# Redesigning a minibinder for UPF0434 protein EPN29_01445

The target is the bacterial UPF0434 protein EPN29_01445.

Target sequence: MKVGPVLLVEDYDAEVISEELLEVLACPKCHTKVEFKEPDRLRCPQCKVVYPIVDGIPVMLIEAAKPE

Starting binder sequence: MSKIAKALLKIAKELGEDAIDFFSKLLDEYENDEELAKVIKEANEKLPKITRLFLHVAYTLIQIEKTMPEEEAEKYAEEKLAIFARMIAKQNQ

Co-folded model of the target and the binder:
Amino acid sequence: MKVGPVLLVEDYDAEVISEELLEVLACPKCHTKVEFKEPDRLRCPQCKVVYPIVDGIPVMLIEAAKPE
Amino acid sequence: MSKIAKALLKIAKELGEDAIDFFSKLLDEYENDEELAKVIKEANEKLPKITRLFLHVAYTLIQIEKTMPEEEAEKYAEEKLAIFARMIAKQNQ
């Protein structure tokens, strides 16, 4: 009853990308499922690019893609 | 408003006013890829993690809707949004 309203988002495990999250994510270029690449990347196997994970949040913008 | 946008709005309402505001910005800039990316970058700087994830999913579905046949895009989005909604429900437990 006295728990602050903001802290629930902070409890999201920023260090682990869940399989459920991977099922939701898609490469913004080609729409294929991305793969988690340790420790802080998501990889699109079709485009052969990687996207960064910053503070546990995927940065999956077309402009953020870097060649693997 | 498309079926995909309607489904996204329902989720935005569950997440709160910030999700609604930023999702509206994405819809306003629907045809402008550079501005869409700017909305996402602003969200990444200002919003809670779950809302950032939601807006990234919305961004991706907008790109898919623009590049796929409508029926195919709707089927894809329906599947992904069901998974995302379940994920949100688990986090709030």

All structures and outcomes here are computed predictions, not experimental measurements.

## Round 1

Problem: What do A37K in binder helix 3 and V57L in helix 4 do to the starting design?

Solution: Predicted affinity decreases, and both changes are dropped. Beforehand, binder Ala37 only grazes target Leu61 and Glu63, while binder Val57 rests against target Val24. The variant cannot be placed reliably on the target. Either larger side chain might crowd the interface, but their effects cannot be separated.

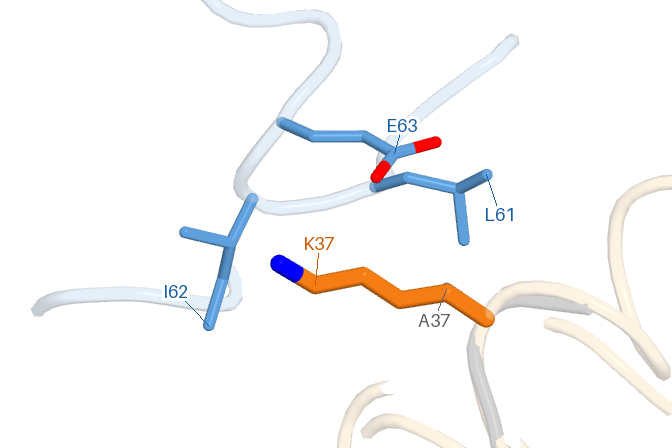
A37K overlaid on the earlier pose near target Leu61, Ile62 and Glu63, with the old side chain gray, the new one orange and target residues blue. Dashes in these pictures mark polar contacts in a single prediction; the discussion ignores those that don't recur across predictions.

## Round 2

Problem: How does K49Y, in binder helix 4, affect binding?

Solution: Predicted binding is weaker, so Lys49 stays. The lysine lies against target Asp55 and Ile57 and forms a salt bridge with the aspartate. Tyrosine is uncharged and bulkier, either of which could explain the loss, although the variant has no trustworthy bound structure to inspect.

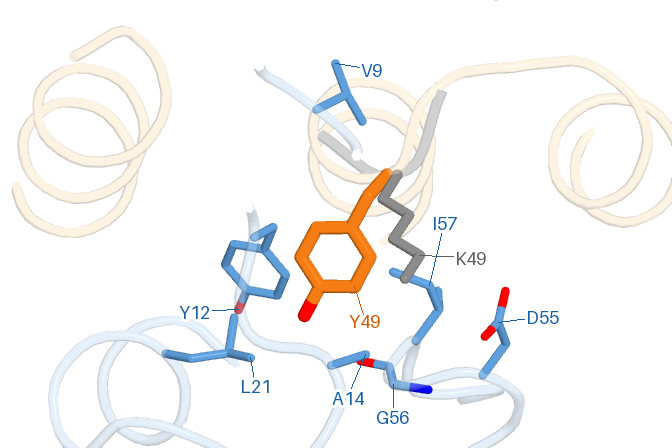
K49Y overlaid on the earlier pose, with target residues including Tyr12, Asp55 and Ile57.

## Round 3

Problem: What follows from I40L in binder helix 3 together with Y59L in helix 4?

Solution: The pair lowers predicted affinity and is discarded. Binder Ile40 and Tyr59 both touch target Leu61, and where the leucines would sit is uncertain. Since leucine is also hydrophobic, the result suggests that shape matters at one or both positions.

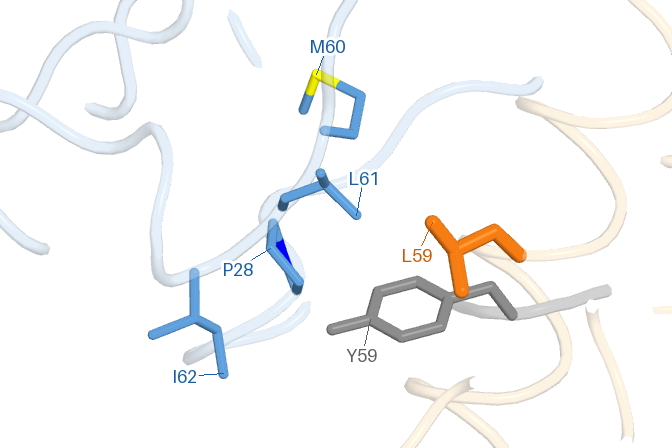
Y59L beside target Pro28, Met60, Leu61 and Ile62.

## Round 4

Problem: How does the binder respond to I64N in helix 4 and K90L in helix 5?

Solution: Predicted binding is much weaker, and neither change is kept. Binder Ile64 originally leans on target His31, and binder Lys90 makes a salt bridge with target Glu20. No dependable complex emerges for the variant. It both makes a hydrophobic contact polar and removes a paired charge, and either could contribute.

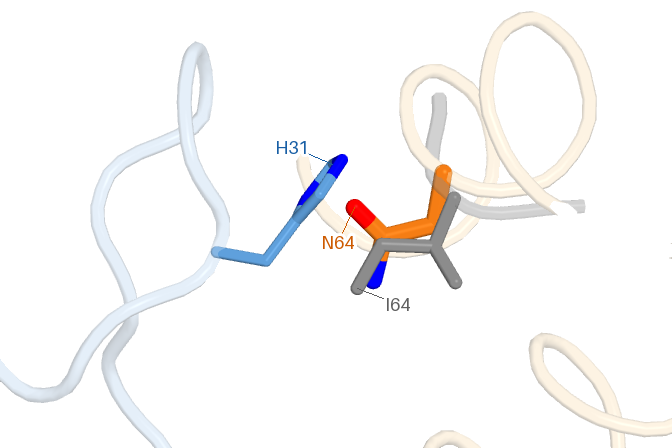
I64N next to target His31.

## Round 5

Problem: What is the effect of K90R in binder helix 5?

Solution: Predicted affinity is about the same, so Lys90 remains. Arginine preserves the salt bridge to target Glu20, though not lysine's packing against it. Elsewhere, binder Tyr59 and Gln63 gain contacts with target Ile62, while binder Lys49 loses its salt bridge to target Asp55. Either positive side chain seems adequate at position 90.

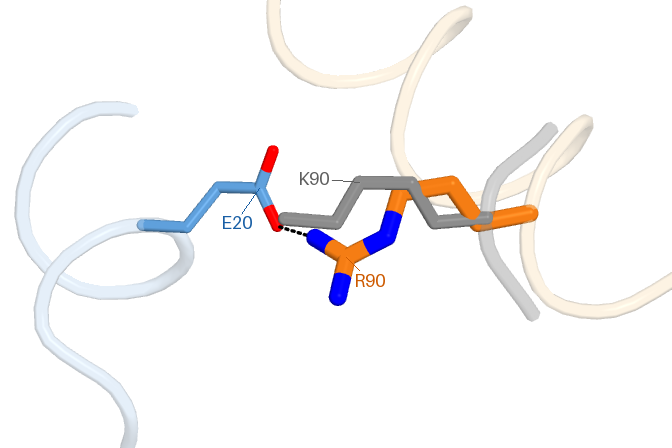
K90R with target Glu20.

## Round 6

Problem: What happens with I50H in binder helix 4 and F84L in helix 5?

Solution: Predicted affinity falls, leaving the starting sequence as the best design so far. There, binder Ile50 meets target Val9 and binder Phe84 meets target Val24. A more polar histidine or a smaller leucine might cover these valines less well, but the variant's placement is too uncertain to tell.

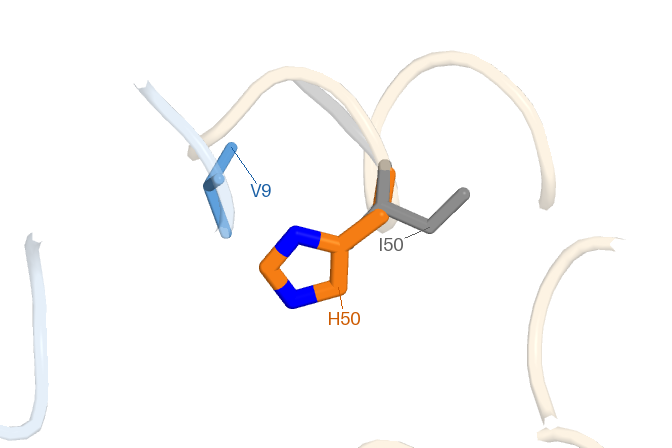
I50H superimposed on the earlier pose near target Val9.

## Round 7

Problem: How does the design fare with I83Y in binder helix 5?

Solution: It is predicted to bind more weakly, and Ile83 is retained. The isoleucine fits against Glu23 and Val24 on a target helix. Tyrosine's long, rigid ring may not suit that space, though no reliable bound model is available to confirm this.

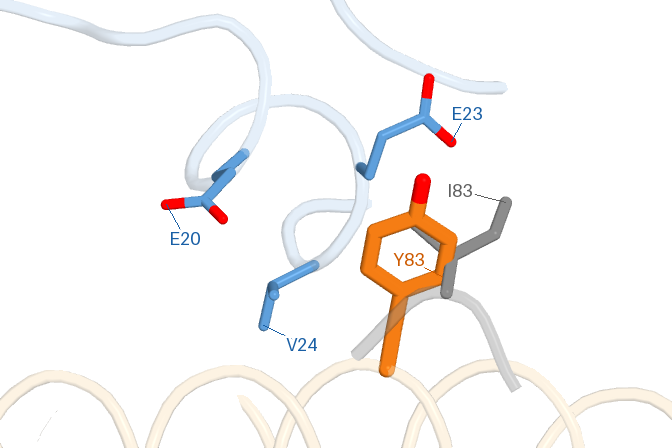
I83Y alongside target Glu20, Glu23 and Val24.

## Round 8

Problem: What comes of removing a hydroxyl from binder helix 5 with Y76F?

Solution: Predicted affinity increases, making this the best design so far. Tyr76 hydrogen-bonds to the backbone of target His31, whereas Phe76 packs against target Ala26 and His31. Binder Tyr59 and Thr60 also reach target Pro28, and Tyr59 gains a hydrogen bond to the target's Ile62 backbone, while binder Thr67 loses its bond to His31. These gains appear to outweigh the two lost hydrogen bonds.

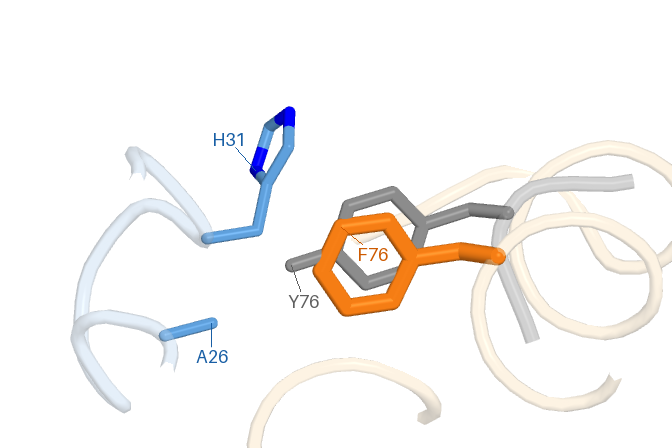
Y76F beside target Ala26 and His31.

## Round 9

Problem: What does I64V, in binder helix 4, do?

Solution: Predicted binding barely moves, and the change is not adopted. Valine touches target His31 as isoleucine does, so the extra carbon seems dispensable. Elsewhere, binder His56 gains a hydrogen bond to the target's Met60 backbone and binder Gln91 meets target Val9, while binder Thr60 loses touch with target Pro28.

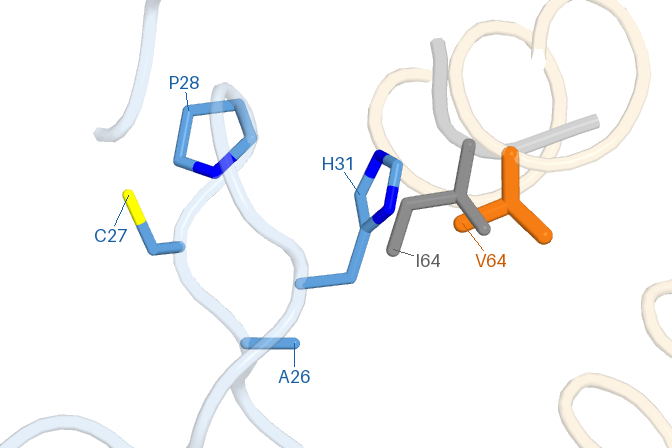
I64V with target Ala26, Cys27, Pro28 and His31.

## Round 10

Problem: How does K49R, in binder helix 4, compare with the best design so far?

Solution: The two have similar predicted affinity, so Lys49 stays. Arginine keeps the salt bridge to target Asp55 and the contact with target Ile57, and adds a hydrogen bond to the Asp55 backbone without evident benefit. Taken with round 2, this suggests that positive charge is the useful feature here.

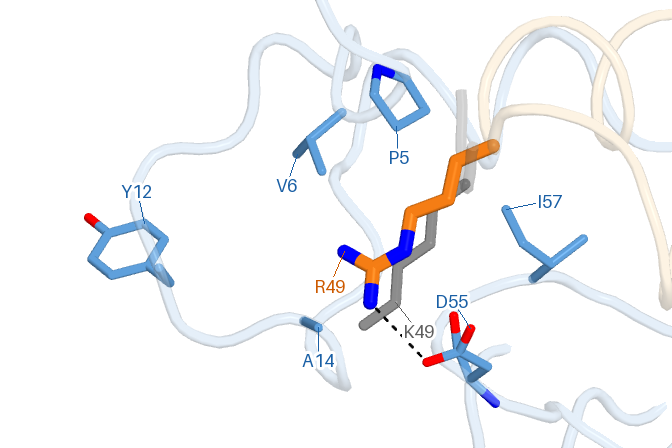
K49R among target residues including Tyr12, Asp55 and Ile57.

## Round 11

Problem: What results from E14A in binder helix 1 and N92Y in helix 5?

Solution: Predicted affinity is essentially unchanged, and neither is carried forward. Binder position 14 has no lasting contact with the target in either form. Binder Asn92 touches target Leu7 and hydrogen-bonds to its backbone, while Tyr92 merely brushes target Pro5. The Leu7 contacts may therefore contribute little.

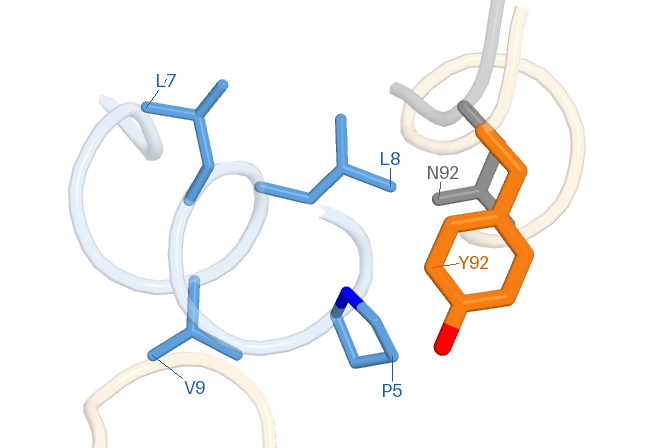
N92Y near target Pro5, Leu7, Leu8 and Val9.

## Round 12

Problem: Where do I40V in binder helix 3 and T60I in helix 4 take the design?

Solution: Predicted binding is stronger, and both changes are kept. Binder Val40 maintains the contact with target Leu61. Binder Thr60 lies against target Ala26 and Pro28, whereas Ile60 meets Ala26 and target Met60, which binder Tyr59 now touches too. Replacing a hydroxyl with hydrocarbon plausibly suits this nonpolar patch, although neither change is tested alone.

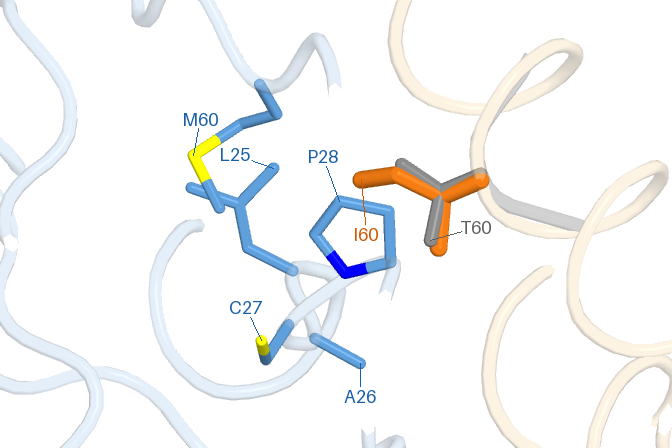
T60I with target Leu25, Ala26, Cys27, Pro28 and Met60.

## Round 13

Problem: What does K90R, in helix 5, do in the current binder?

Solution: As in round 5, predicted affinity holds steady and Lys90 is retained. Both side chains form a salt bridge with target Glu20, again suggesting that the charge matters more than the group carrying it.

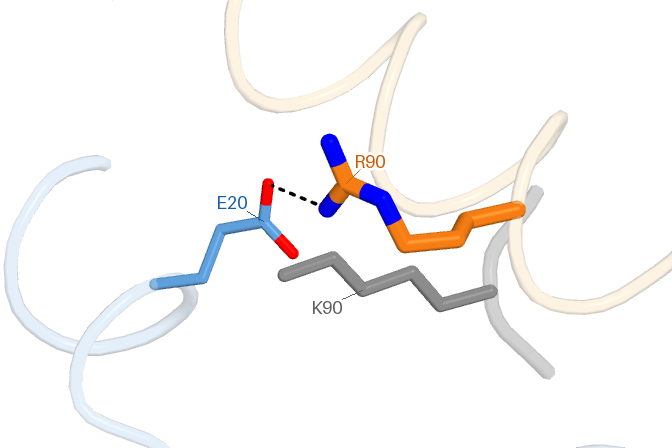
K90R opposite target Glu20.

## Round 14

Problem: How do Y59F in binder helix 4 and F84L in helix 5 act together?

Solution: Predicted affinity decreases sharply, and both are rejected. Binder Tyr59 touches target Pro28, Met60 and Leu61 and hydrogen-bonds to the Ile62 backbone, while binder Phe84 covers target Val24. The variant yields no convincing bound arrangement. Losing the hydroxyl at 59, the ring at 84, or both could be responsible.

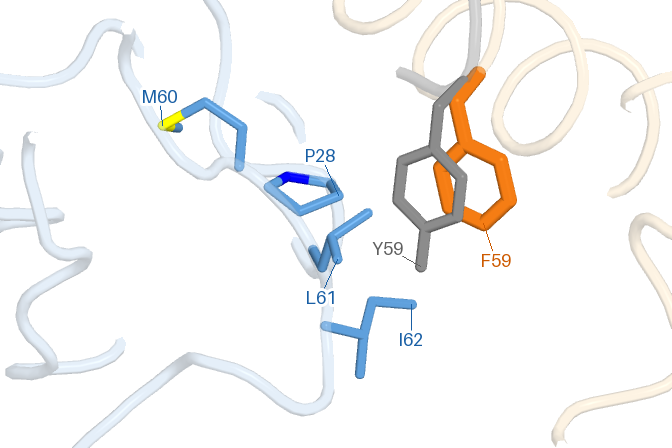
Y59F laid over the earlier pose, with target Pro28, Met60, Leu61 and Ile62.

## Round 15

Problem: What is the outcome of K80R in binder helix 5?

Solution: The change strengthens predicted binding and joins the best design so far. Both lysine and arginine hydrogen-bond to the backbone of target Glu23 and rest on target Val24, and only lysine also packs against Glu23. Arginine's broad guanidinium group might offer better bonding geometry, but the contacts do not explain the gain.

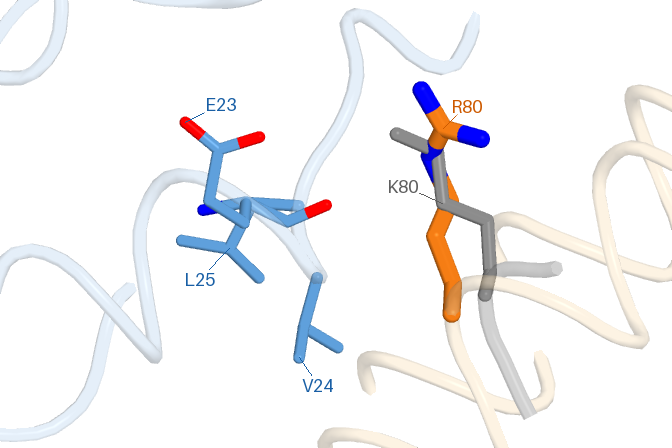
K80R beside target Glu23, Val24 and Leu25.

## Round 16

Problem: What happens when T51V in binder helix 4 accompanies F84Y in helix 5?

Solution: There is no appreciable shift in predicted affinity, so both are left out. Neither residue at binder position 51 engages the target consistently. Binder Tyr84 sits on target Val24 just as Phe84 does, suggesting that an added hydroxyl is tolerated on this ring.

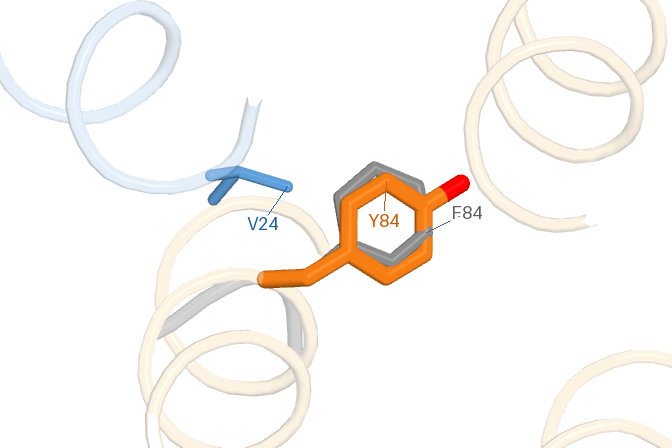
F84Y next to target Val24.

## Round 17

Problem: How do H56Q and I64V, both in binder helix 4, affect the design?

Solution: Predicted affinity rises, and both are carried forward. Going into this round, binder His56 touches target Val59 and hydrogen-bonds to the target's Pro58 backbone. Gln56 lies along target Val59 and Met60 and bonds to the Met60 backbone instead, while binder Tyr59 loses its Met60 contact. Binder Val64 still meets target His31.

Because I64V alone makes little difference in round 9, flexible glutamine fitting this target loop is the likelier cause, though that earlier test is on a different background.

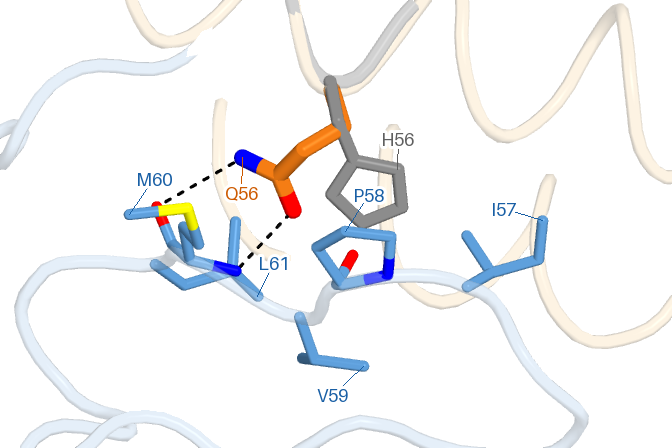
H56Q along the target loop from Ile57 to Leu61.

## Round 18

Problem: What do Y59M and V64T, both in binder helix 4, bring about?

Solution: Predicted binding is weaker, so Tyr59 and Val64 stay. Binder Met59 touches target Met60 and Leu61 but lacks tyrosine's contact with target Pro28 and its bond to the Ile62 backbone. Binder Thr64 remains against target His31. Among other shifts, binder Leu36 gains a contact with Leu61, while binder Lys41 loses both that contact and its salt bridge to target Glu63. The missing tyrosine interactions are a plausible cause, but added polarity at 64 may also count.

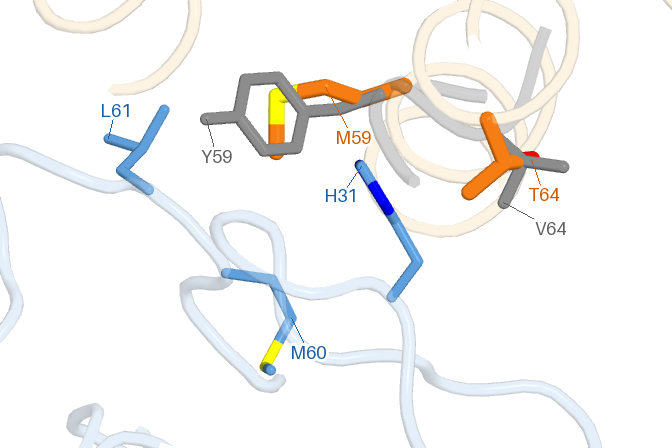
Y59M and V64T near target His31, Met60 and Leu61, with the old binder laid onto the new pose.

## Round 19

Problem: What follows from A37P in binder helix 3 and I50V in helix 4?

Solution: Predicted affinity stays about level, and neither change is kept. Binder Pro37 settles against target Leu61 and Glu63, which alanine hardly reaches, while Val50 gives up the contact that binder Ile50 makes with target Tyr12. The gain and loss may cancel, or both may be minor.

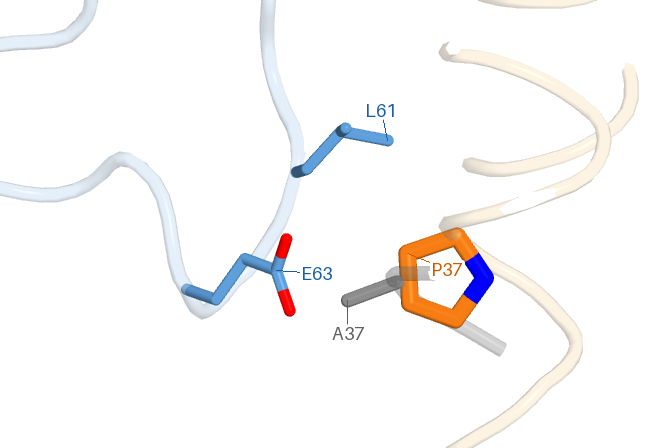
A37P beside target Leu61 and Glu63.

## The final design

The best design overall comes from round 17 and carries I40V, H56Q, T60I, I64V, Y76F and K80R. Its predicted binding is much stronger than the starting design's, and its interface is modelled with confidence.

Final binder sequence: MSKIAKALLKIAKELGEDAIDFFSKLLDEYENDEELAKVVKEANEKLPKITRLFLQVAYILIQVEKTMPEEEAEKFAEERLAIFARMIAKQNQ

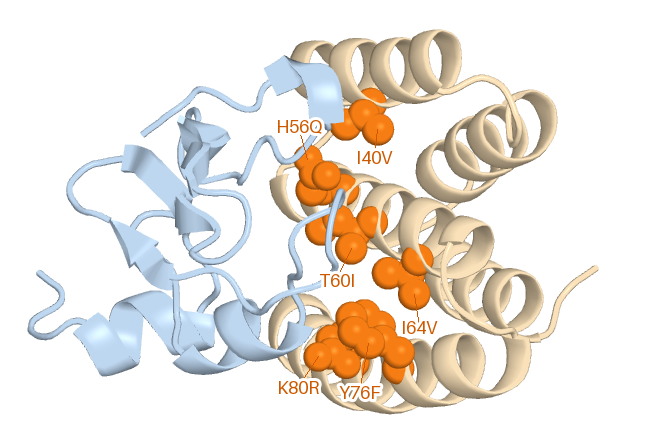
The whole final complex, with the target pale blue, the binder pale orange and side chains that differ from the start as orange spheres.

## What this target wants from a binder

The predictions favor a largely hydrophobic face on binder helices 4 and 5. Binder Val57, Ile83 and Phe84 gather around target Val24, and binder Leu53 and Met87 cover target Tyr12 and Leu21. Binder Ile60 and Phe76 meet target Ala26, with phenylalanine preferred to tyrosine at 76. Either valine or isoleucine at binder position 64 suits target His31, and Val40 from helix 3 rests on target Leu61.

Among polar contacts, the favored design uses Gln56 and Tyr59 to hydrogen-bond to the target backbone at Met60 and Ile62. Positive binder side chains pair with target acids: Lys41 with Glu63, and lysine or arginine at 49 and 90 with Asp55 and Glu20, respectively. At binder position 80, arginine is preferred to lysine.

The predictions argue against tyrosine at binder positions 49 and 83. They also discourage replacing Tyr59, putting leucine at 84 or making 64 polar, although each of those warnings rests on paired changes.